The binder covered a surface of a nucleotidyltransferase domain-containing protein from a Deltaproteobacteria bacterium. This surface ran from a tyrosine-bearing loop, past a cluster of aspartates and a hydrophobic patch, to an edge carrying arginines.

Target sequence: MRKVNHKISMDSRIKKILRSLRKYNPEKVILFGSHAKRSYDKYSDIDLIIIKKTRKRFLNRIKEVLEIIKPDYPIDILVYTPEEFQRMISKRNPFIEFVIKEGKLIYEKSRIRIKTLV

The 91-residue minibinder met it mainly through its second helix.

Starting sequence: MKSKVEKALENFEEYIEELKKYIKENPSDPEGRRQAYYDLKKALFEYGILHQIVEDEDDEEEKKELEKLAEKAEKLVEEAKEEVEELMKKE

A model of the two together, with the target as the first chain:
């Protein structure tokens, strides 16, 4: 799996989250909203969008991920399938537009390529 | 499920109206701008949840009613988003 380099300063919480999600095997992880510039800022919630191939219903996906991460801090998590994410983009969903504008791709699953596109 | 969603939408509408009031009352306060941005983020997150609850609803009659609620929520967050974006441009 390939990490997106040079996009955000990773704190220890984000690194721990990504390690815990390794076996979950998501397609993408996006950090959106406020990433704390300072420890202990009231605006320091971690906000994640996870793109994951799954047949689970929406709320069960969130529960599953929370059981994997087991955070002892405030965290907001939403999990979309690739198809759901693309549909919301094409329909200009205001939440997803906000995520794309403000979010940073912090993880993307590597893919085997049979041929390279330029 | 519908009554829970209706209750959640009422709370959401209140939240958005409070956000709009806060923006109007705190146009030049740097901490007010950070608070407005944070509240918009939370409102958009709640809208994201509502949107997916509607998509997951199997009962077509209930889904149609939930879609009406989600459309109202979408309009509310779009308005809030525009107001916060304007506030950020001024300072």
């Amino acid at each position: 799996m390939r990490k997106v380099n040079h996009k955000i300063s990773m704190d220890s919480r984000i690194k721990k989250i990504l390690r815990s999600l390794r076996k979950y095997n998501p397609e993408k992880v996006i950090l959106f909203g406020s990433h704390a510039k300072r420890s202990y800022d009231k605006y320091s919630d971690i906000d994640l969008i996870i793109i994951k191939k799954t047949r689970k219903r929406f709320l069960n996906r969130i529960k599953e991920v929370l059981e994997i991460i087991k955070p002892d801090y405030p965290i907001d998590i939403l999990v979309y399938t690739p198809e759901e994410f693309q549909r919301m983009i094409s329909k200009r969903n205001p939440f997803i537009e906000f995520v794309i504008k403000e979010g940073k791709l912090i993880y993307e699953k590597s893919r085997i390529r049979i041929k390279t596109l330029v | 499920m519908k009554s829970k969603v209706e209750k959640a939408l009422e709370n959401f509408e209140e939240y958005i109206e409070e956000l709009k009031k806060y923006i109007k009352e705190n146009p030049s306060d740097p901490e007010g701008r950070r608070q407005a941005y944070y509240d918009l983020k939370k409102a958009l997150f709640e809208y994201g949840i509502l949107h997916q609850i509607v998509e997951d609803e199997d009962d077509e009659e209930e889904k149609k009613e939930l879609e009406k609620l989600a459309e109202k929520a979408e309009k509310l967050v779009e308005e809030a988003k525009e107001e916060v974006e304007e506030l950020m441009k001024k300072e």

All structures and outcomes here were computed, and none was measured. Each mutant was made from the best design so far, called the parent.

## Mutant 1: G48L, D58Y

Binder Gly48 grazed target Tyr80 and Phe95, and binder Asp58, in a loop, paired with target Arg57. Following G48L and D58Y, the binder was predicted to bind far more weakly. No reliable pose emerged, so crowding at position 48 and loss of the salt bridge remained guesses.

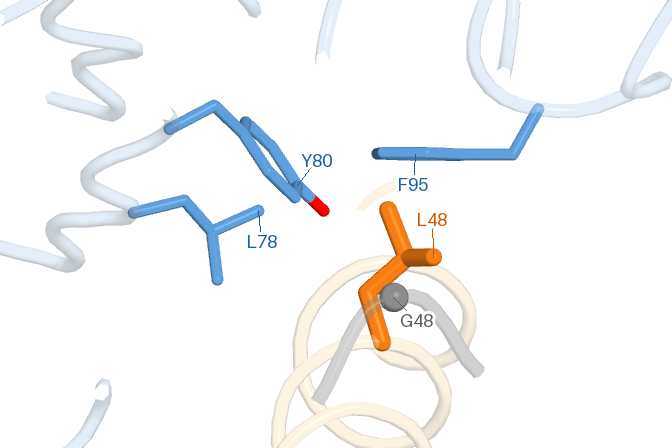
G48L is shown with the old side chain gray, the new one orange, and target Leu78, Tyr80 and Phe95 blue. These views use one predicted model apiece and draw its polar contacts as dashes; a bond that most other predictions lack is treated as absent in the text.

## Mutant 2: F45I, D56E

Binder Phe45 lay against target Asp76, Ile77 and Leu78, while binder Asp56 hydrogen-bonded with target Arg57 and Phe58. For this pair, predicted binding was higher, and the mutant became the parent. Ile45 met target Phe32, Asp76 and Phe95, and Glu56 added a salt bridge to target Arg61. Better hydrophobic fit, the longer acid's reach, or both may have helped.

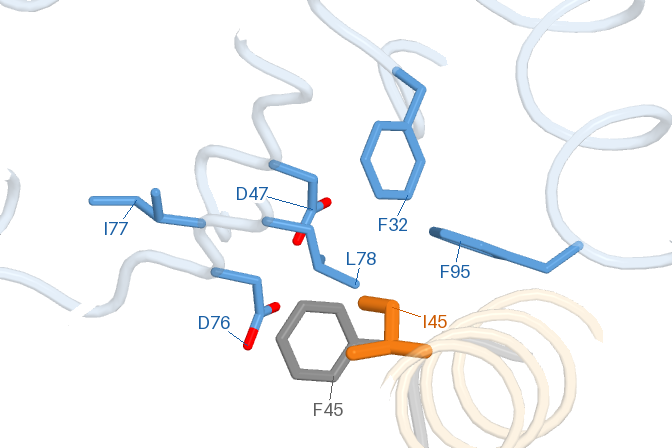
F45I is shown among target Phe32, Asp76, Leu78 and Phe95.

## Mutant 3: H51Y, E74K

Binder His51 rested on target Met88, and Glu74, in the binder's third helix, on target Pro94. These mutations improved modelled binding and were carried forward. Both new residues kept those partners, and the backbone of binder Gly48 gained a hydrogen bond to target Tyr80, suggesting a better-seated helix.

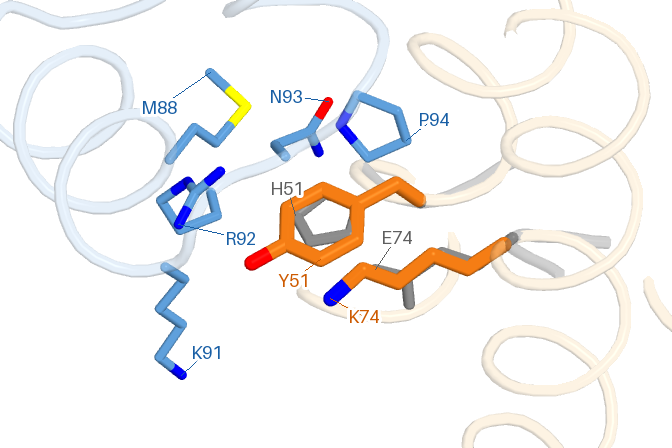
H51Y and E74K appear beside target Met88 and Pro94.

## Mutant 4: K41R, L44F

Binder Lys41 paired with target Asp47 and touched Phe98; binder Leu44 covered target Pro94, Phe95 and Phe98. With both mutations in, predicted affinity fell. Arg41 kept the salt bridge but left Phe98, Phe44 kept its partners, and binder Val77 lost target Pro94. Either larger side chain may have disturbed the fit.

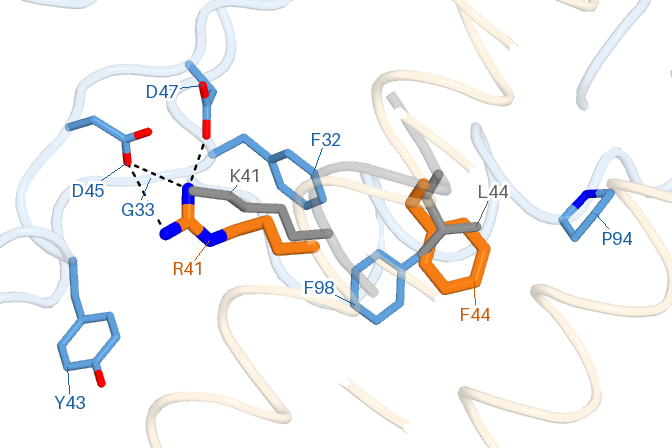
K41R and L44F are drawn with target Asp47, Pro94 and Phe98.

## Mutant 5: L9F, F12A, Y37A

Leu9 and Phe12, in the binder's first helix, made no lasting target contact, while binder Tyr37 touched target Phe98 and hydrogen-bonded to Glu102. This form performed better than the parent in the prediction and replaced it. None of the new residues engaged the target, though binder Lys4 now reached target Leu59. The contacts did not clearly explain the gain.

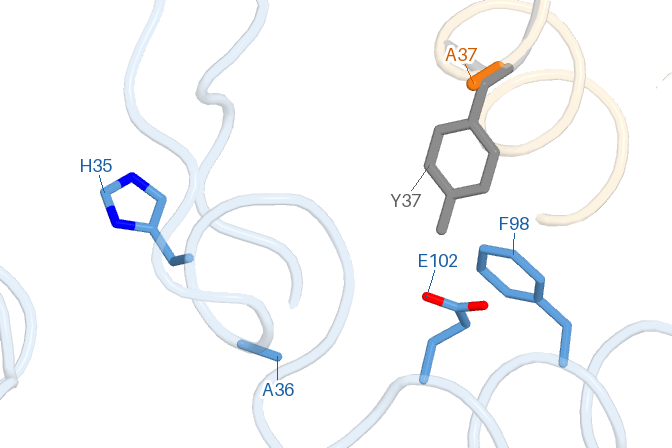
Y37A is shown near target Phe98 and Glu102.

## Mutant 6: Q35F, E56F, D58Q

Binder Gln35 hydrogen-bonded to target Tyr43, and binder Glu56 and Asp58 paired with target Arg61 and Arg57, respectively. After these mutations, the binder was expected to bind more weakly. Of the new residues, only Phe56 held a contact, against Arg57. Removing both acids from this basic edge was a plausible cause.

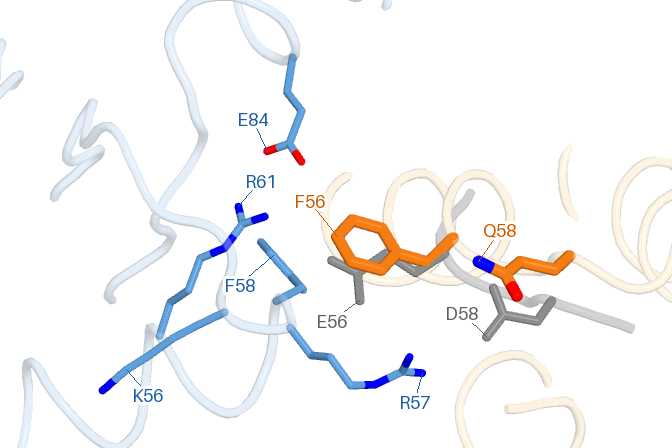
E56F and D58Q appear with target Arg57, Phe58 and Arg61.

## Mutant 7: E31D, E78V

Binder Glu31 paired with target Lys42 and hydrogen-bonded to Tyr43; binder Glu78 touched target Pro94. For E31D with E78V, computed binding was steady, and the parent stayed. The shorter Asp31 only brushed target Ser39, while Val78 still met Pro94. The Glu31 contacts therefore seemed dispensable.

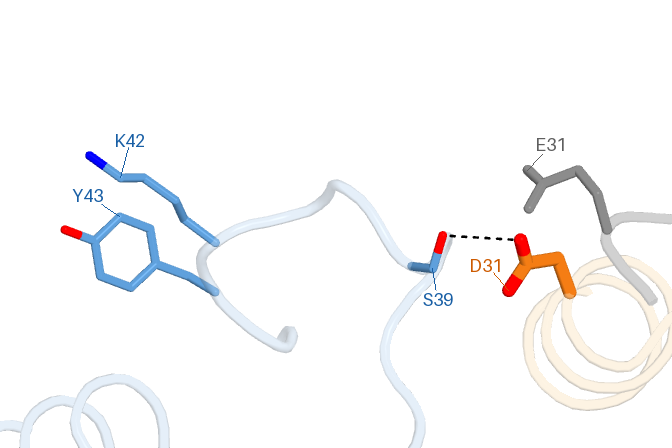
E31D is drawn beside target Ser39, Lys42 and Tyr43.

## Mutant 8: Y47I, Q52Y, E55M

Binder Tyr47 touched target Pro94, binder Gln52 met target Phe58, Tyr80 and Glu84, and binder Glu55 had no stable partner. Together the mutations greatly impaired predicted binding. Ile47 and Tyr52 kept the old partners, and Met55 reached target Glu84, Arg87 and Met88. However, binder Gly48 lost its bond to Tyr80, so the added bulk may have shifted the helix.

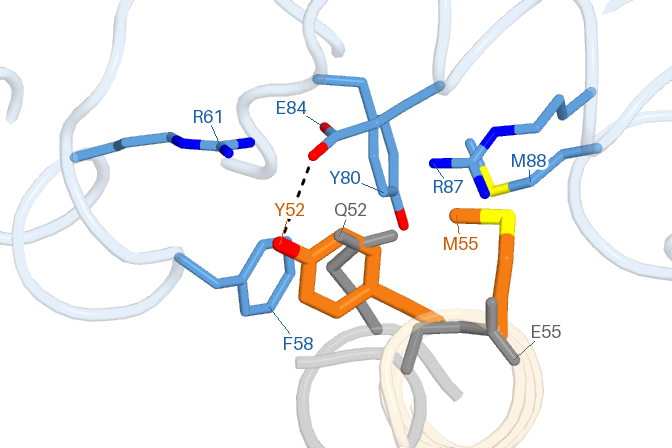
Q52Y and E55M are shown with target Phe58, Tyr80, Glu84 and Met88.

## Mutant 9: E31I, K41F, K42D

Binder Glu31 engaged target Lys42 and Tyr43. Binder Lys41 paired with target Asp47, and binder Lys42 with target Asp45 and Asp76. When these mutations went in, predicted affinity fell sharply. Phe41 found packing around target Phe32 and Phe98, but Ile31 and Asp42 held no contacts. Replacing lysines with a neutral ring and an acid probably spoiled the charge match with the aspartates.

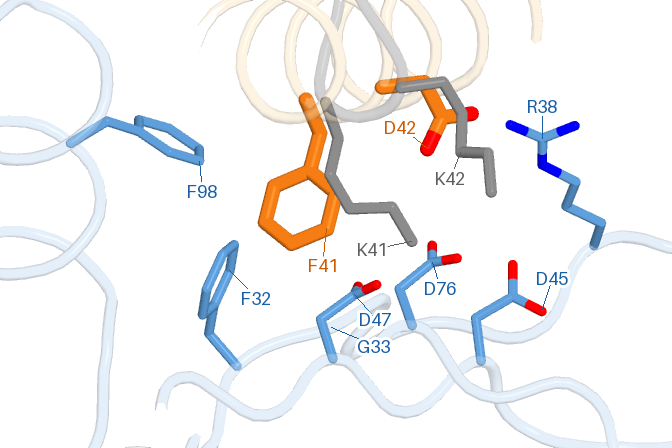
K41F and K42D appear near target Asp45, Asp47 and Asp76.

## Mutant 10: Y38H, G48F

Binder Tyr38 lay on target Tyr43 and hydrogen-bonded to Asp45; binder Gly48 bonded through its backbone to target Tyr80. This form was modelled to perform far worse than the parent. His38 scarcely reached Asp45. Phe48 met target Met88 and Phe95, but binder Leu44 and Tyr47 lost target Pro94, and binder Tyr51 lost Met88. The ring may have propped the helix away, consistent with mutant 1.

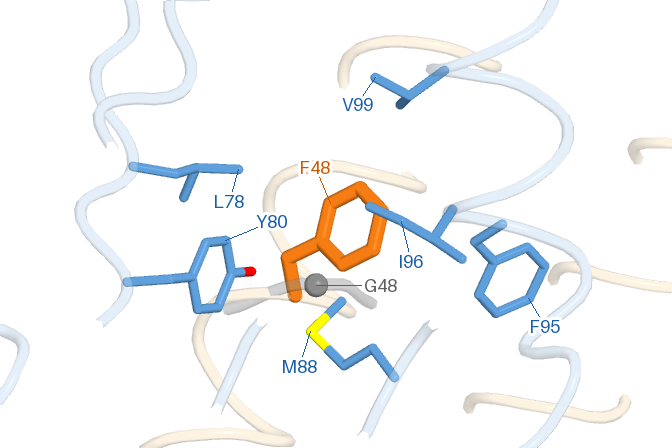
G48F is shown among target Tyr80, Met88 and Phe95.

## Mutant 11: E31L, R34K, Y47W

Binder Glu31 and Arg34 paired with target Lys42 and Asp41, respectively, and binder Tyr47 touched target Pro94. Following these mutations, weaker binding was predicted. Leu31 and Lys34 lost the salt bridges. Trp47 spread across target Asn93, Pro94 and Phe95, while binder Gly48 lost its bond to target Tyr80, perhaps because the larger ring displaced the helix.

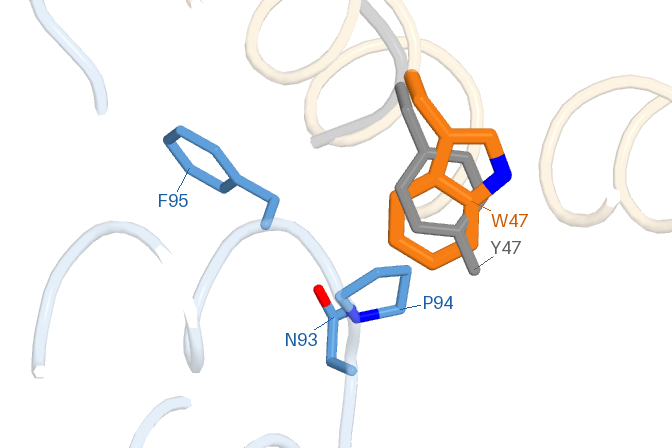
Y47W is drawn with target Asn93, Pro94 and Phe95.

## Mutant 12: K2R, Y38F

Binder Lys2 had no regular partner, and binder Tyr38 touched target Tyr43 and Asp45. For this pair, predicted binding was about level, so the parent remained. Arg2 found no partner either, and Phe38 kept only Tyr43. The tyrosine's hydrogen bond to Asp45 apparently contributed little.

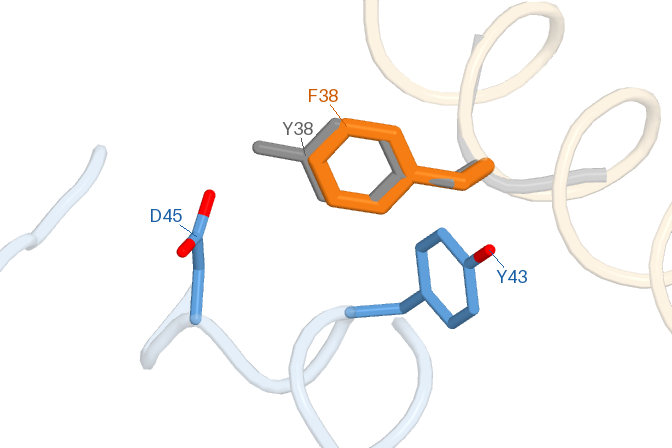
Y38F appears beside target Tyr43 and Asp45.

## Mutant 13: K41R, E56K

Binder Lys41 formed a salt bridge with target Asp47, as did binder Glu56 with target Arg61. The mutations impaired computed binding. Arg41 bridged both target Asp45 and Asp47, while Lys56 left the arginine edge for target Glu84. Charge reversal was a likely cost, although K41R had also appeared in the weaker mutant 4.

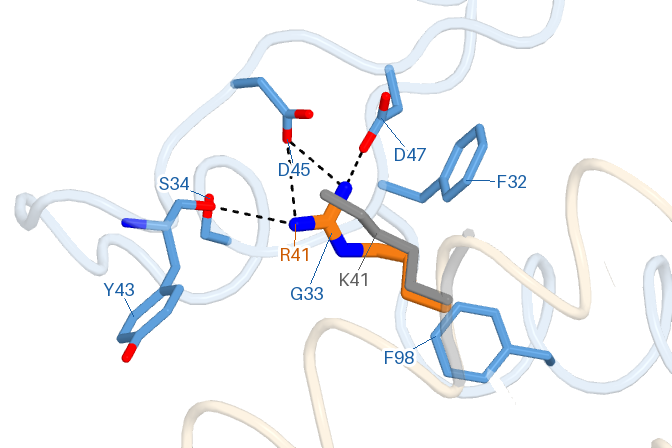
K41R is shown with target Tyr43, Asp45, Asp47 and Phe98.

## Mutant 14: R34K, Y38F

Binder Arg34 and Tyr38 both lay on target Tyr43, and bonded to target Asp41 and Asp45, respectively. With R34K and Y38F in place, predicted affinity held, and the parent was kept. Lys34 lost its contacts and Phe38 retained Tyr43. This suggested that R34K had not driven the decline in mutant 11.

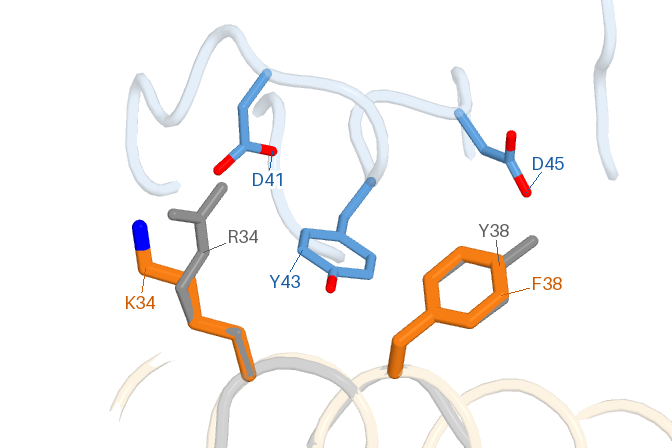
Y38F and R34K are drawn near target Asp41, Tyr43 and Asp45.

## Mutant 15: K4L, L44K

Binder Lys4 touched target Leu59, and binder Leu44 covered target Pro94, Phe95 and Phe98. This form was predicted to perform worse than the parent. Leu4 only skimmed Leu59, Lys44 kept just Phe98, and binder Glu85 lost its salt bridge to target Lys101. A charge probably suited the hydrophobic patch poorly.

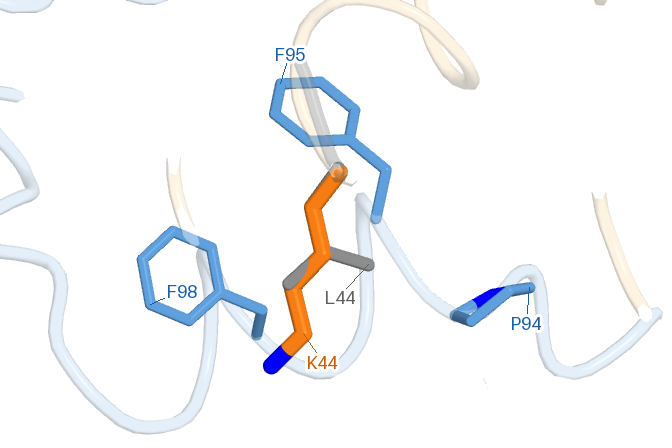
L44K appears with target Pro94, Phe95 and Phe98.

## Mutant 16: Q35R, I53L

Binder Gln35 hydrogen-bonded to target Tyr43, and binder Ile53 touched target Leu59. After these mutations, the binder was expected to bind about as strongly as before, and neither was retained. Arg35 preserved the bond but sat near the like-charged target Lys42, while Leu53 added target Phe58. Both positions seemed to accept replacements that kept their contacts.

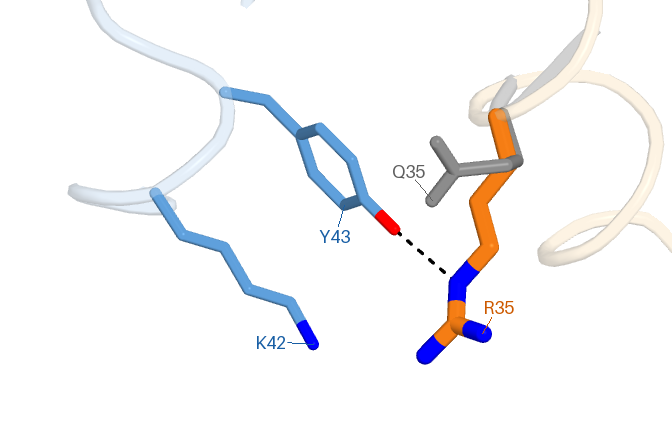
Q35R is shown beside target Lys42 and Tyr43.

## Mutant 17: Y38N, K41Y

Binder Tyr38 met target Tyr43 and Asp45, and binder Lys41 paired with target Asp47. For this pair, modelled binding was lower. Asn38 kept only Tyr43, and Tyr41 lay against target Phe32, Gly33, Ser34 and Phe98. Although binder Lys42 picked up Asp47, losing the charge at 41 or the ring at 38 may have mattered more.

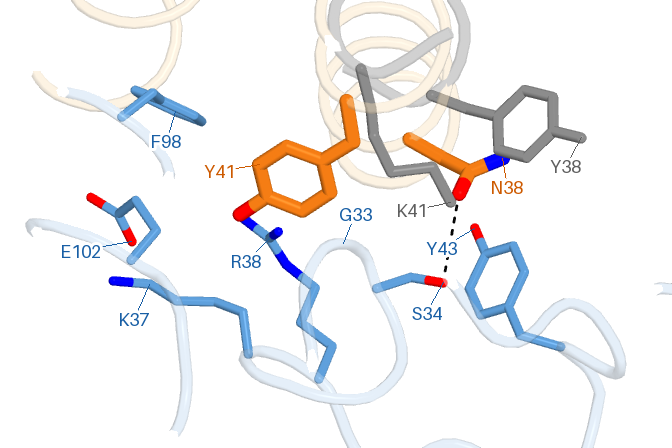
K41Y and Y38N are drawn with target Gly33, Ser34, Tyr43 and Phe98.

## The resulting design

Mutant 5 was the best overall, carrying L9F, F12A, Y37A, F45I, H51Y, D56E and E74K. It was predicted to bind far better than the start, with a confidently modelled interface.

Final sequence: MKSKVEKAFENAEEYIEELKKYIKENPSDPEGRRQAAYDLKKALIEYGILYQIVEEEDDEEEKKELEKLAEKAKKLVEEAKEEVEELMKKE

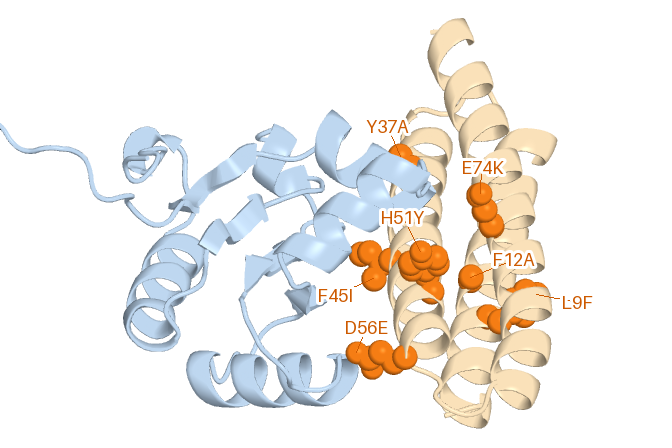
The final complex is shown with the target pale blue, the binder pale orange and the changed side chains as orange spheres.

The predictions favored a second helix that matched the target's charges: lysines at binder positions 41 and 42 facing the aspartates, and glutamate at 56 and aspartate at 58 facing the arginines. Between them, they favored aliphatic Leu44 and Ile45 on the hydrophobic patch, tyrosines at 47 and 51, and a glycine at 48 that let the backbone approach target Tyr80. Binder positions 31, 34 and 35 tolerated some polar replacements, and 38 accepted phenylalanine.

Because mutations always came in groups, these individual roles remained inferences. The predictions argued against removing either set of charges, putting a charge at 44, or adding bulk at 44, 47, 52 and especially 48, even where that bulk made new contacts.